# Mutating a minibinder against a DUF882 domain-containing protein

The target is a DUF882 domain-containing protein from Betaproteobacteria.

Target sequence: MDRRDFLKQGLRLGAAAAGSLVLPAGFTAQAQAAELGFDLTRGSRVLNLTRPESGEKLNIEYMRDGRWLDNSYSYLCWLLRDIHVNKHVAMDYNLIAILDWTQWYLRQYGYTQPLQILSGYRTPYTNEHTEGAKKDSQHLYGKAIDLRIPGVSAEYLGKLFRWLSRGGVGVYPGSNFVHIDTGRVRTWRG

Starting binder: QSSLIEKLFSKEELEKIEETLKKRKKEGKSLAEIAEEIKEMLKEFLKEKGIKFGSSSLFEKKGVFLIRVTNENDELFEGLFDLKKE

Predicted structure:
Amino acid sequence: MDRRDFLKQGLRLGAAAAGSLVLPAGFTAQAQAAELGFDLTRGSRVLNLTRPESGEKLNIEYMRDGRWLDNSYSYLCWLLRDIHVNKHVAMDYNLIAILDWTQWYLRQYGYTQPLQILSGYRTPYTNEHTEGAKKDSQHLYGKAIDLRIPGVSAEYLGKLFRWLSRGGVGVYPGSNFVHIDTGRVRTWRG
Amino acid sequence: QSSLIEKLFSKEELEKIEETLKKRKKEGKSLAEIAEEIKEMLKEFLKEKGIKFGSSSLFEKKGVFLIRVTNENDELFEGLFDLKKE
Repeated sequence: MDRRDFLKQGLRLGAAAAGSLVLPAGFTAQAQAAELGFDLTRGSRVLNLTRPESGEKLNIEYMRDGRWLDNSYSYLCWLLRDIHVNKHVAMDYNLIAILDWTQWYLRQYGYTQPLQILSGYRTPYTNEHTEGAKKDSQHLYGKAIDLRIPGVSAEYLGKLFRWLSRGGVGVYPGSNFVHIDTGRVRTWRG
Repeated sequence: QSSLIEKLFSKEELEKIEETLKKRKKEGKSLAEIAEEIKEMLKEFLKEKGIKFGSSSLFEKKGVFLIRVTNENDELFEGLFDLKKE
């Protein structure tokens, strides 16, 4: 049994029984190895997402051998829409890659629950009426997502996305979610 | 532009899909597990008709499932399966 299989076995806890996963404490070496093994150009890519506020759930093969499958981008953009006014935009492709990478990383440690999308695109109206939202929020441009992962703390996700370093990362421990975006690299706590 | 899934599959095949959705939902299976099983059923049904599977997705909202499936030419078929309706 190699080290990778041992770590995967040590992280296999029932979500209901454990309440949270036991994930690697150090991100540097293990997260680097995971990133090096992640390859969008090979095989079938599936996203497994929910919108708790609307009750919507989507499981979709969106890419195969590096090619976007027809209509899948549109379905993902609809799921990530402003659900308060039912309006969507073209979501940044890099955001979708980050979601897939996150699923891929956690799956290696036995975690297969869907990502919970709390917010995606925000119209100016919705953004103005969202407590704590910035006037120039990346959500206005389809470049931000607020998410949580049952059994994984916002603090852990914050460290993971900070290490990934693909844009802004906001950690909201009290509300148990993380903001990610594809703007300039920066971090904050809410 | 989409077509109804009934144009692609027989009533018997659609009933098997609905039965699978009901059974796996009752068993507490995740959406991902259900989607994988549905995908394999769709591939097999299409193979029996000489049609190559393109892609599929499974959407759920409050016990209503939407299945989307394409053939190799990206022709889209959609089917709504309302498990709350008896």

All structures and binding effects here are computed predictions, not experimental findings.

## Gly54Glu/Leu58Phe/Arg68Lys

In the binder's first strand, the backbones of Gly54 and Leu58 hydrogen-bond to target Arg64 and Asn59, respectively. Second-strand Arg68 rests against target Tyr75. What does Gly54Glu/Leu58Phe/Arg68Lys do?

Result: The variant is predicted to be strongly deleterious, with no reliable binding pose. The parent sequence, which only a superior variant replaces, stays unchanged.

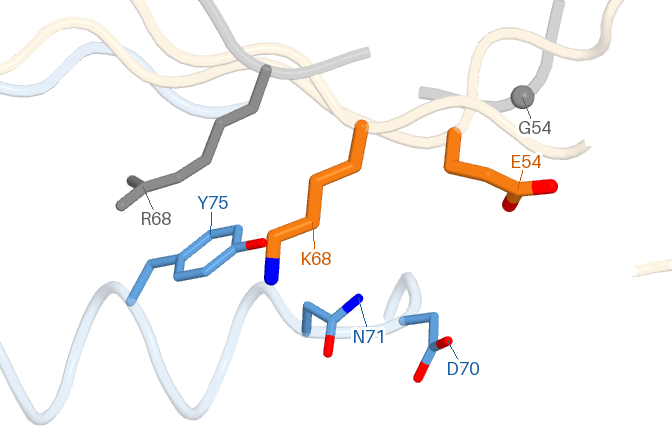
Arg68Lys and Gly54Glu on the parent pose, with old side chains gray, new ones orange, and target Asp70, Asn71 and Tyr75 blue. Throughout, dashed lines are the polar contacts of just the one model drawn; only those that persist from model to model count as bonds in the text.

## Leu58Tyr/Phe59Tyr/Asp74Asn

Binder Leu58 pairs with target Asn59, Phe59 touches target Glu56, and third-strand Asp74 lies against the similarly charged target Asp70. How does Leu58Tyr/Phe59Tyr/Asp74Asn fare?

Result: It is far inferior by the score. No dependable complex emerges, so any benefit from removing the repulsion is hidden.

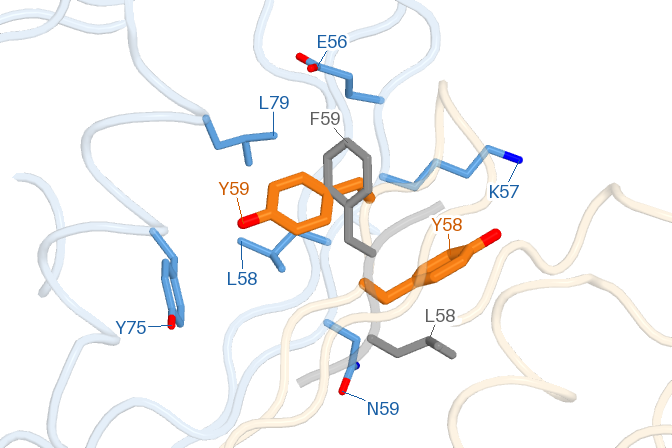
Phe59Tyr and Leu58Tyr on the parent pose, near target Glu56, Asn59 and Tyr75.

## Leu31Arg/Leu58Ser/Phe59Trp

Leu31, in the binder's second helix, covers target Lys57, Leu58 and Asn59, on the strand that binder Leu58 and Phe59 also contact. What follows from Leu31Arg/Leu58Ser/Phe59Trp?

Result: A strongly deleterious effect is predicted, and the pose is uncertain. Losing two leucines may weaken hydrophobic packing.

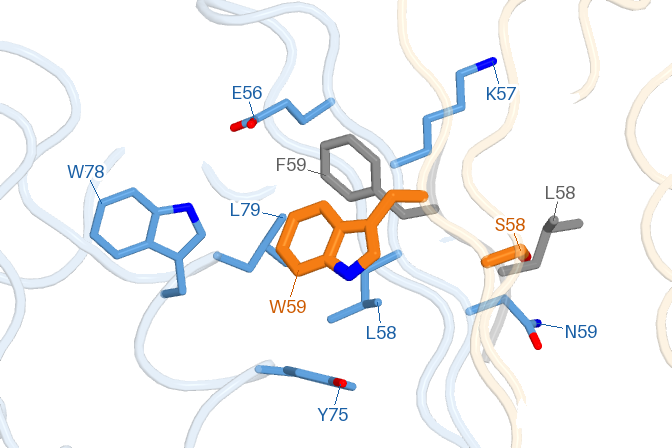
Phe59Trp and Leu58Ser near target Glu56, Asn59, Tyr75 and Trp78.

## Lys25Tyr/Leu31Asn/Phe59Tyr

The binder's first-helix Lys25 sits near another positive charge, target Lys57, while Leu31 and Phe59 lean on the target strand. Does Lys25Tyr/Leu31Asn/Phe59Tyr help or hurt?

Result: By the score it is far inferior, and it cannot be placed reliably. Polar asparagine may be a poor substitute for leucine, though its effect is not isolated.

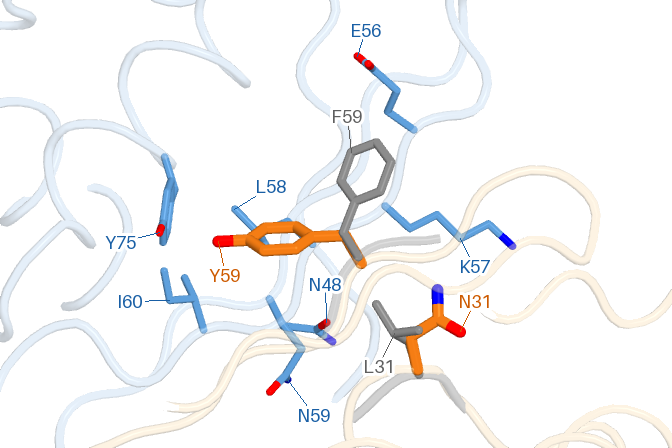
Phe59Tyr and Leu31Asn on the parent pose, along target Glu56 through Ile60.

## Leu31Pro/Phe59Ile/Arg68Glu

Binder Leu31 and Phe59 meet the target strand, and Arg68 meets target Tyr75. What happens with Leu31Pro/Phe59Ile/Arg68Glu?

Result: The combination is predicted to be highly deleterious, leaving no trustworthy pose. Proline lacks a backbone amide hydrogen and may disrupt the helix.

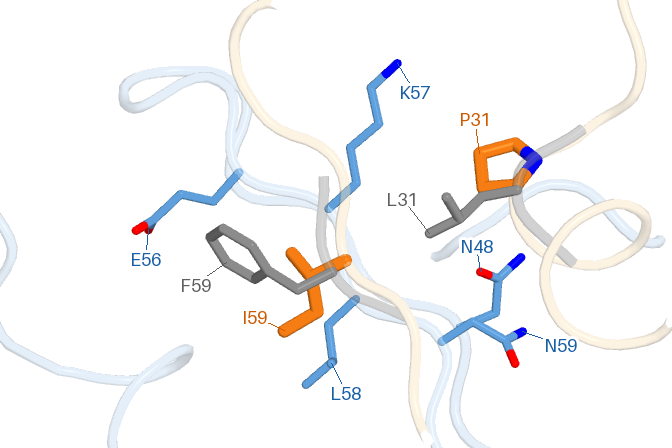
Phe59Ile and Leu31Pro on the parent pose, along target Glu56 through Asn59.

## Glu18Lys

Glu18, in the binder's first helix, has no steady target contact. What does the charge reversal Glu18Lys do?

Result: It is predicted to be strongly beneficial and joins the parent sequence. Lys18 also lacks a steady partner, so contacts do not explain the gain.

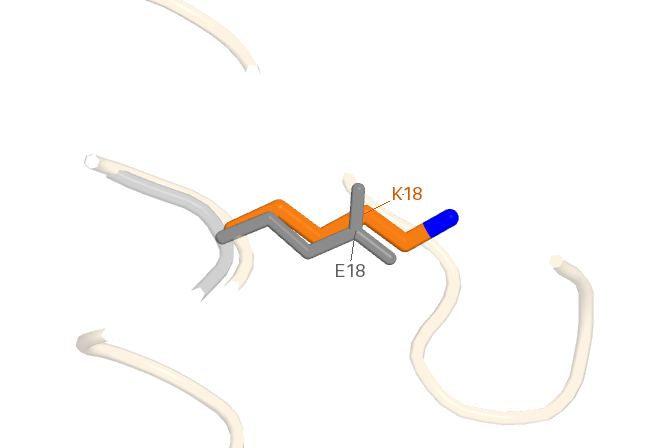
Glu18Lys, with no target residue close enough to draw.

## Ala32Met/Ala35Lys/Lys61Arg

On the binder's second helix, Ala32 grazes target Asn48 and Asn59, and Ala35 sits against that Asn59. First-strand Lys61 touches target Glu56. How does Ala32Met/Ala35Lys/Lys61Arg compare?

Result: The variant is far inferior by the score and lacks a convincing pose. Long side chains may not fit where the alanines sit.

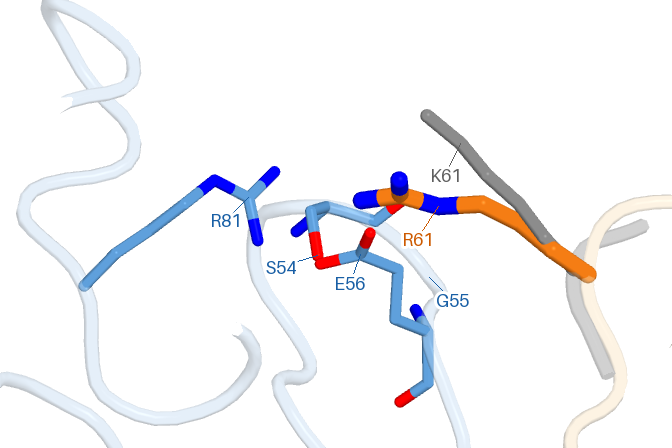
Lys61Arg on the parent pose, near target Ser54, Glu56 and Arg81.

## Leu31Pro/Ala32Leu/Leu76Tyr

Binder Leu31 covers the target strand, Ala32 skims it, and third-strand Leu76 brushes target Asn71 and Tyr75. What comes of Leu31Pro/Ala32Leu/Leu76Tyr?

Result: The prediction is strongly deleterious, with the binder's placement unresolved. Proline in the helix is again a plausible but unproven cause.

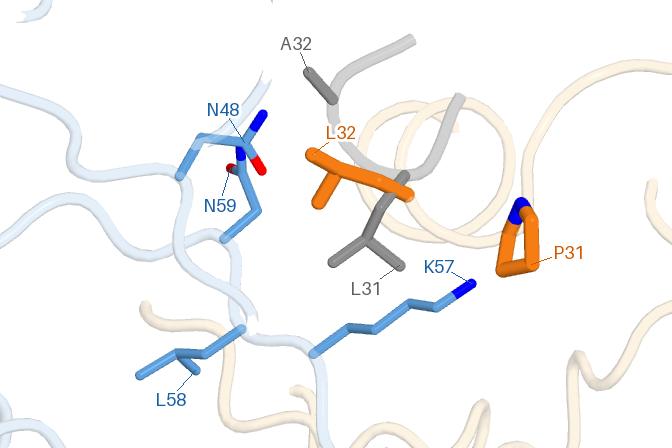
Leu31Pro and Ala32Leu on the parent pose, near target Asn48, Lys57 and Asn59.

## Phe53Tyr/Phe59Met/Leu66Val

Binder Phe59 touches target Glu56, while loop residue Phe53 and second-strand Leu66 have no steady target partners. What does Phe53Tyr/Phe59Met/Leu66Val do?

Result: Far superior by the score, it becomes the parent sequence. Met59 contacts target Glu56, Leu58 and Tyr75, while Tyr53 grazes target Glu61 and Val66 grazes Tyr75. Binder Leu76 settles against target Asn71, and binder Glu60 loses a salt bridge to target Lys57. Flexible methionine may fit between the target's strand and helix better than a ring, although the three mutations share the credit.

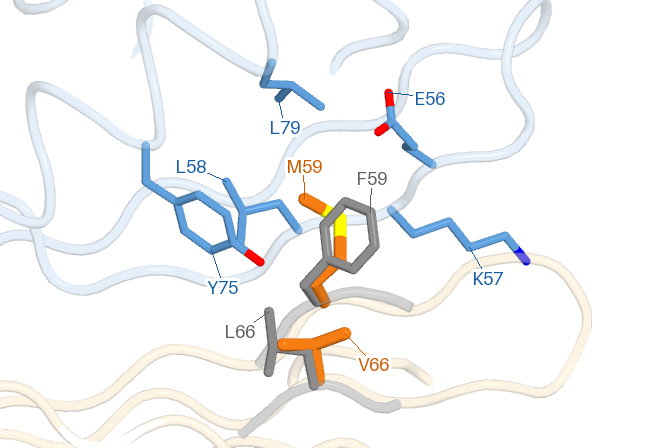
Phe59Met and Leu66Val near target Glu56, Leu58 and Tyr75.

## Tyr53Lys/Glu60Leu/Arg68Glu

Binder Tyr53 brushes target Glu61, Glu60 pairs backbones with target Lys57, and Arg68 lies against target Tyr75. How does Tyr53Lys/Glu60Leu/Arg68Glu fare?

Result: It is predicted to be highly deleterious. Without a reliable pose, contacts cannot identify the cause.

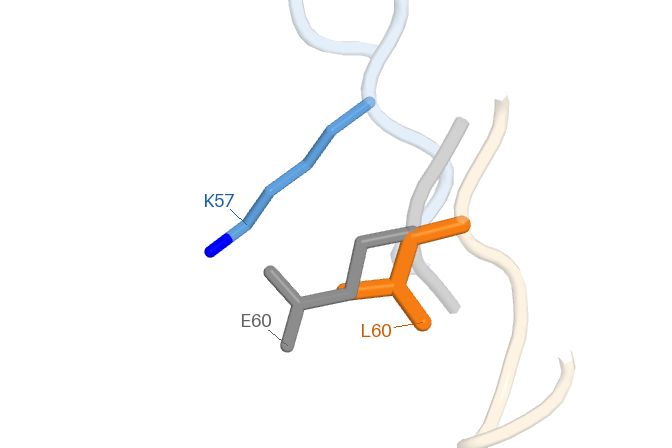
Glu60Leu beside target Lys57.

## Ala35Asn/Ser57Met/Glu60Tyr

Binder Ala35 touches target Asn59, first-strand Ser57 touches target Ile60, and Glu60 pairs with target Lys57. What follows from Ala35Asn/Ser57Met/Glu60Tyr?

Result: This variant is far inferior by the score. Asn35 hydrogen-bonds to target Asn59, Met57 reaches target Tyr75, and Tyr60 keeps the backbone pairing. However, binder Met59 loses target Glu56 and Tyr75, suggesting that the new contacts displace more useful ones.

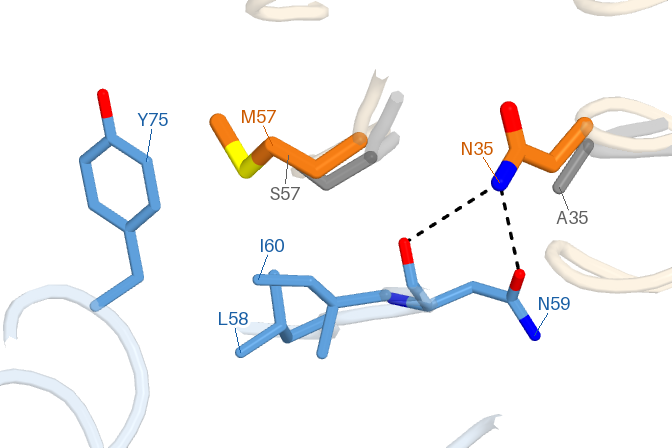
Ser57Met and Ala35Asn near target Asn59, Ile60 and Tyr75.

## Leu4Ser/Lys52Glu/Ser55Gly

Binder loop residues Leu4 and Lys52 make no lasting target contact, and first-strand Ser55 skims target Glu61, Arg64 and Leu69. Does Leu4Ser/Lys52Glu/Ser55Gly help or hurt?

Result: It is predicted to be beneficial, and all three mutations enter the parent sequence. The new residues add no contacts, but the binder's second-helix Lys39 gains a hydrogen bond to target Ser44 and a salt bridge to target Glu61, while nearing the positive Arg64. Binder Lys25 no longer sits near target Lys57. A small shift in seating may explain the gain.

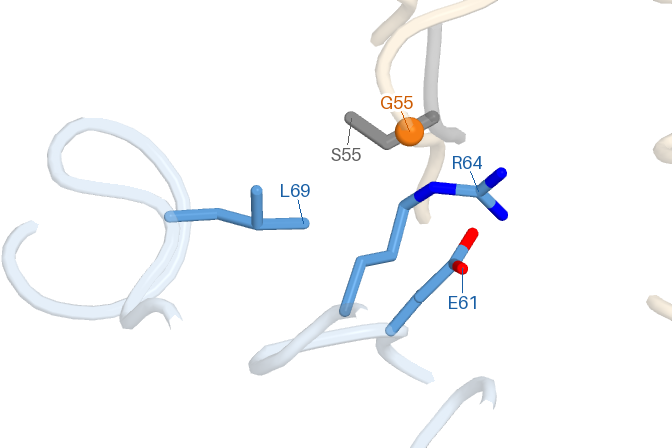
Ser55Gly near target Glu61, Arg64 and Leu69.

## Tyr53Ala/Lys61Thr/Asp74Asn

Binder Tyr53 now hydrogen-bonds to target Glu61 and leans on target Arg64. Lys61 touches target Glu56, and Asp74 hydrogen-bonds to target Asn71 beside Asp70. What happens with Tyr53Ala/Lys61Thr/Asp74Asn?

Result: The predicted effect is strongly deleterious. Ala53 only grazes Arg64, Thr61 still touches Glu56, and Asn74 rests on Asp70 without bonding to Asn71. Lost hydrogen bonds and packing may outweigh the relief of charge repulsion.

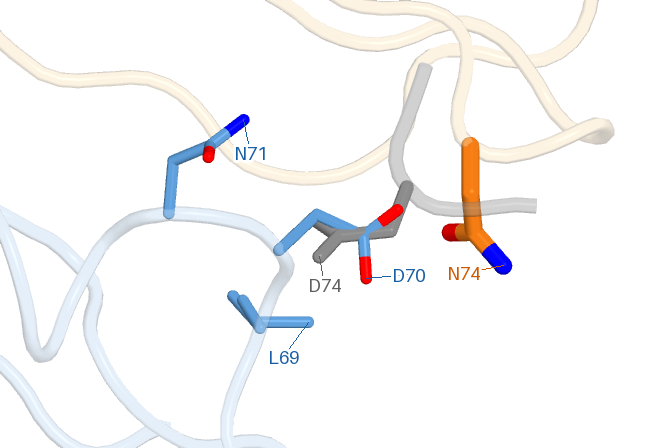
Asp74Asn near target Leu69, Asp70 and Asn71.

## Glu60Asp

Binder Glu60 pairs through its backbone with target Lys57. What does Glu60Asp, which keeps the charge but shortens the side chain, do?

Result: It is far inferior by the score, with no dependable pose. Aspartate generally suits strands less well than glutamate, so it may destabilize the pairing.

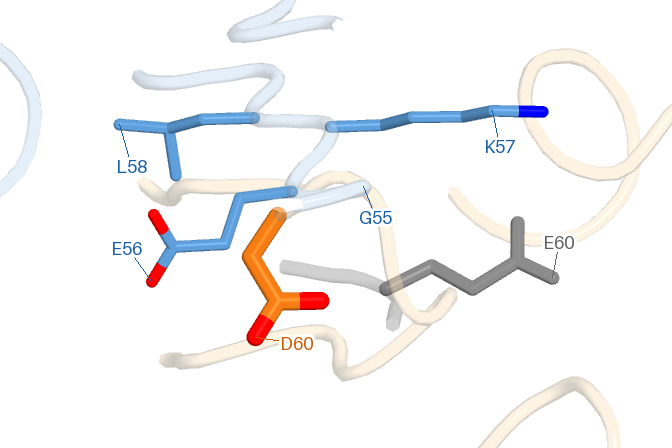
Glu60Asp on the parent pose, along target Gly55 through Leu58.

## Lys61Ala

Binder Lys61 lies against target Glu56. How does Lys61Ala compare?

Result: The mutation is predicted to be strongly deleterious. Ala61 retains the contact and binder Asp74 gains a salt bridge to target Arg67, but binder Lys39 loses target Ser44 and Glu61, and binder Ser57 loses target Tyr75. Lysine near the acidic Glu56 may help position the whole binder.

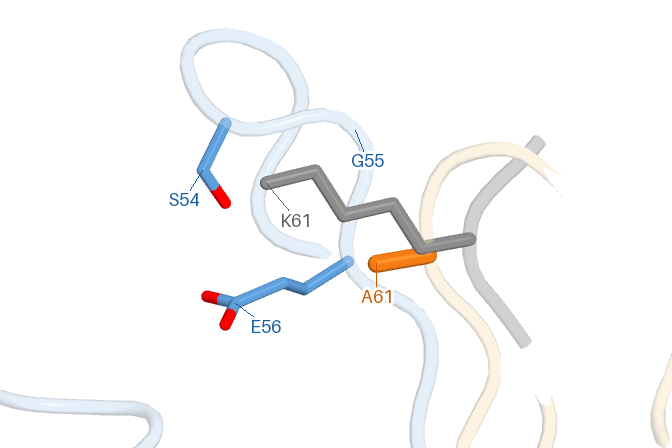
Lys61Ala near target Ser54, Gly55 and Glu56.

## Gly55Trp

Binder Gly55 makes only light contact with target Glu61 and Leu69. What comes of Gly55Trp?

Result: By the score, the variant is far inferior. Trp55 contacts target Ile60, Leu69, Asn71, Ser72 and Tyr75, yet binder Lys39 loses its bonds to target Ser44 and Glu61. The bulky ring may push the binder into a poorer orientation.

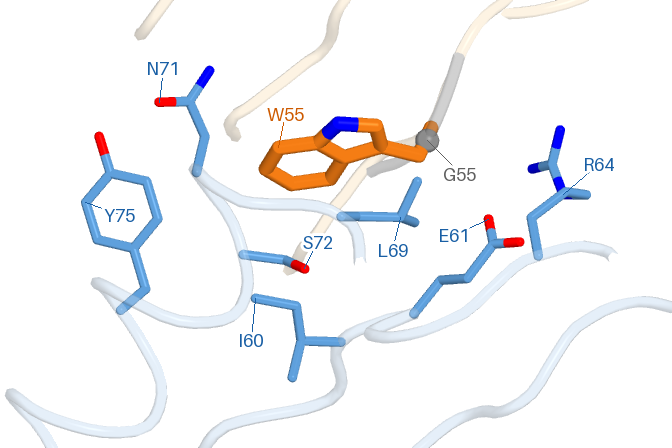
Gly55Trp among target Ile60, Leu69, Asn71, Ser72 and Tyr75.

## Tyr53Arg/Ser56Lys/Met59Phe

Binder Tyr53 engages target Glu61 and Arg64, Ser56 pairs backbones with that Glu61, and Met59 spans target Glu56, Leu58 and Tyr75. What does Tyr53Arg/Ser56Lys/Met59Phe do?

Result: It is predicted to be highly deleterious. Arg53 forms a salt bridge with target Asp65, but both Arg53 and Lys56 bring positive charge near target Arg64, and Phe59 misses Tyr75. Repulsion and reduced packing may both contribute.

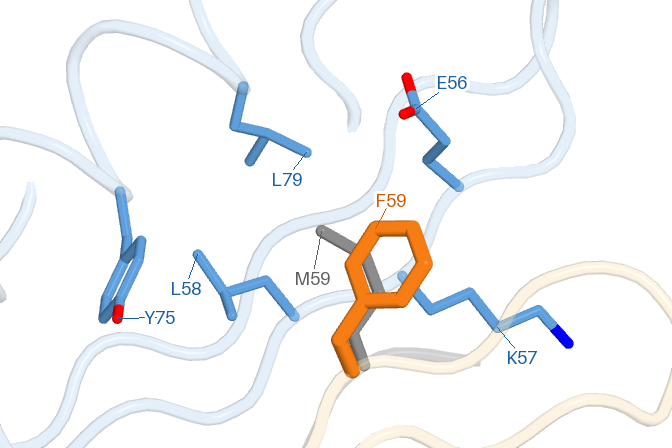
Met59Phe near target Glu56, Leu58 and Tyr75.

## What this target wants from a binder

The best design carries Leu4Ser/Glu18Lys/Lys52Glu/Phe53Tyr/Ser55Gly/Phe59Met/Leu66Val. It is far superior to the start by the score, and its interface is confidently predicted.

Final binder: QSSSIEKLFSKEELEKIKETLKKRKKEGKSLAEIAEEIKEMLKEFLKEKGIEYGGSSLMEKKGVFVIRVTNENDELFEGLFDLKKE

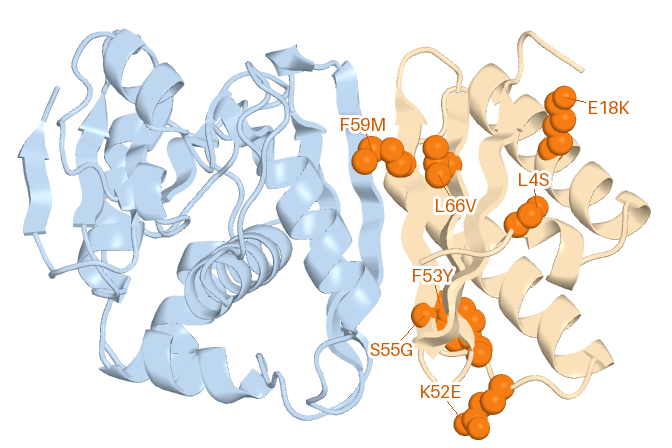
The final complex, with the target pale blue, the binder pale orange, and side chains that differ from the start as orange spheres.

The predictions favor a binder strand whose Ser56, Leu58 and Glu60 pair backbones with target Glu61, Asn59 and Lys57. Along it, single mutations support glycine over tryptophan at 55, glutamate over aspartate at 60, and lysine over alanine at 61. Away from the interface, lysine is favored over glutamate at binder position 18.

With less certainty, because mutations come in groups, they favor flexible Met59 reaching target Leu58 and Tyr75, small Ser57 nearby, and hydrogen-bonding Tyr53 and Asp74. On the binder's second helix, they favor hydrophobic Leu31, small residues at 32 and 35, and a seating that lets Lys39 reach target Ser44 and Glu61.

The predictions argue against proline in that helix, further positive charge near target Arg64, and bulk that adds local contacts at the expense of existing ones.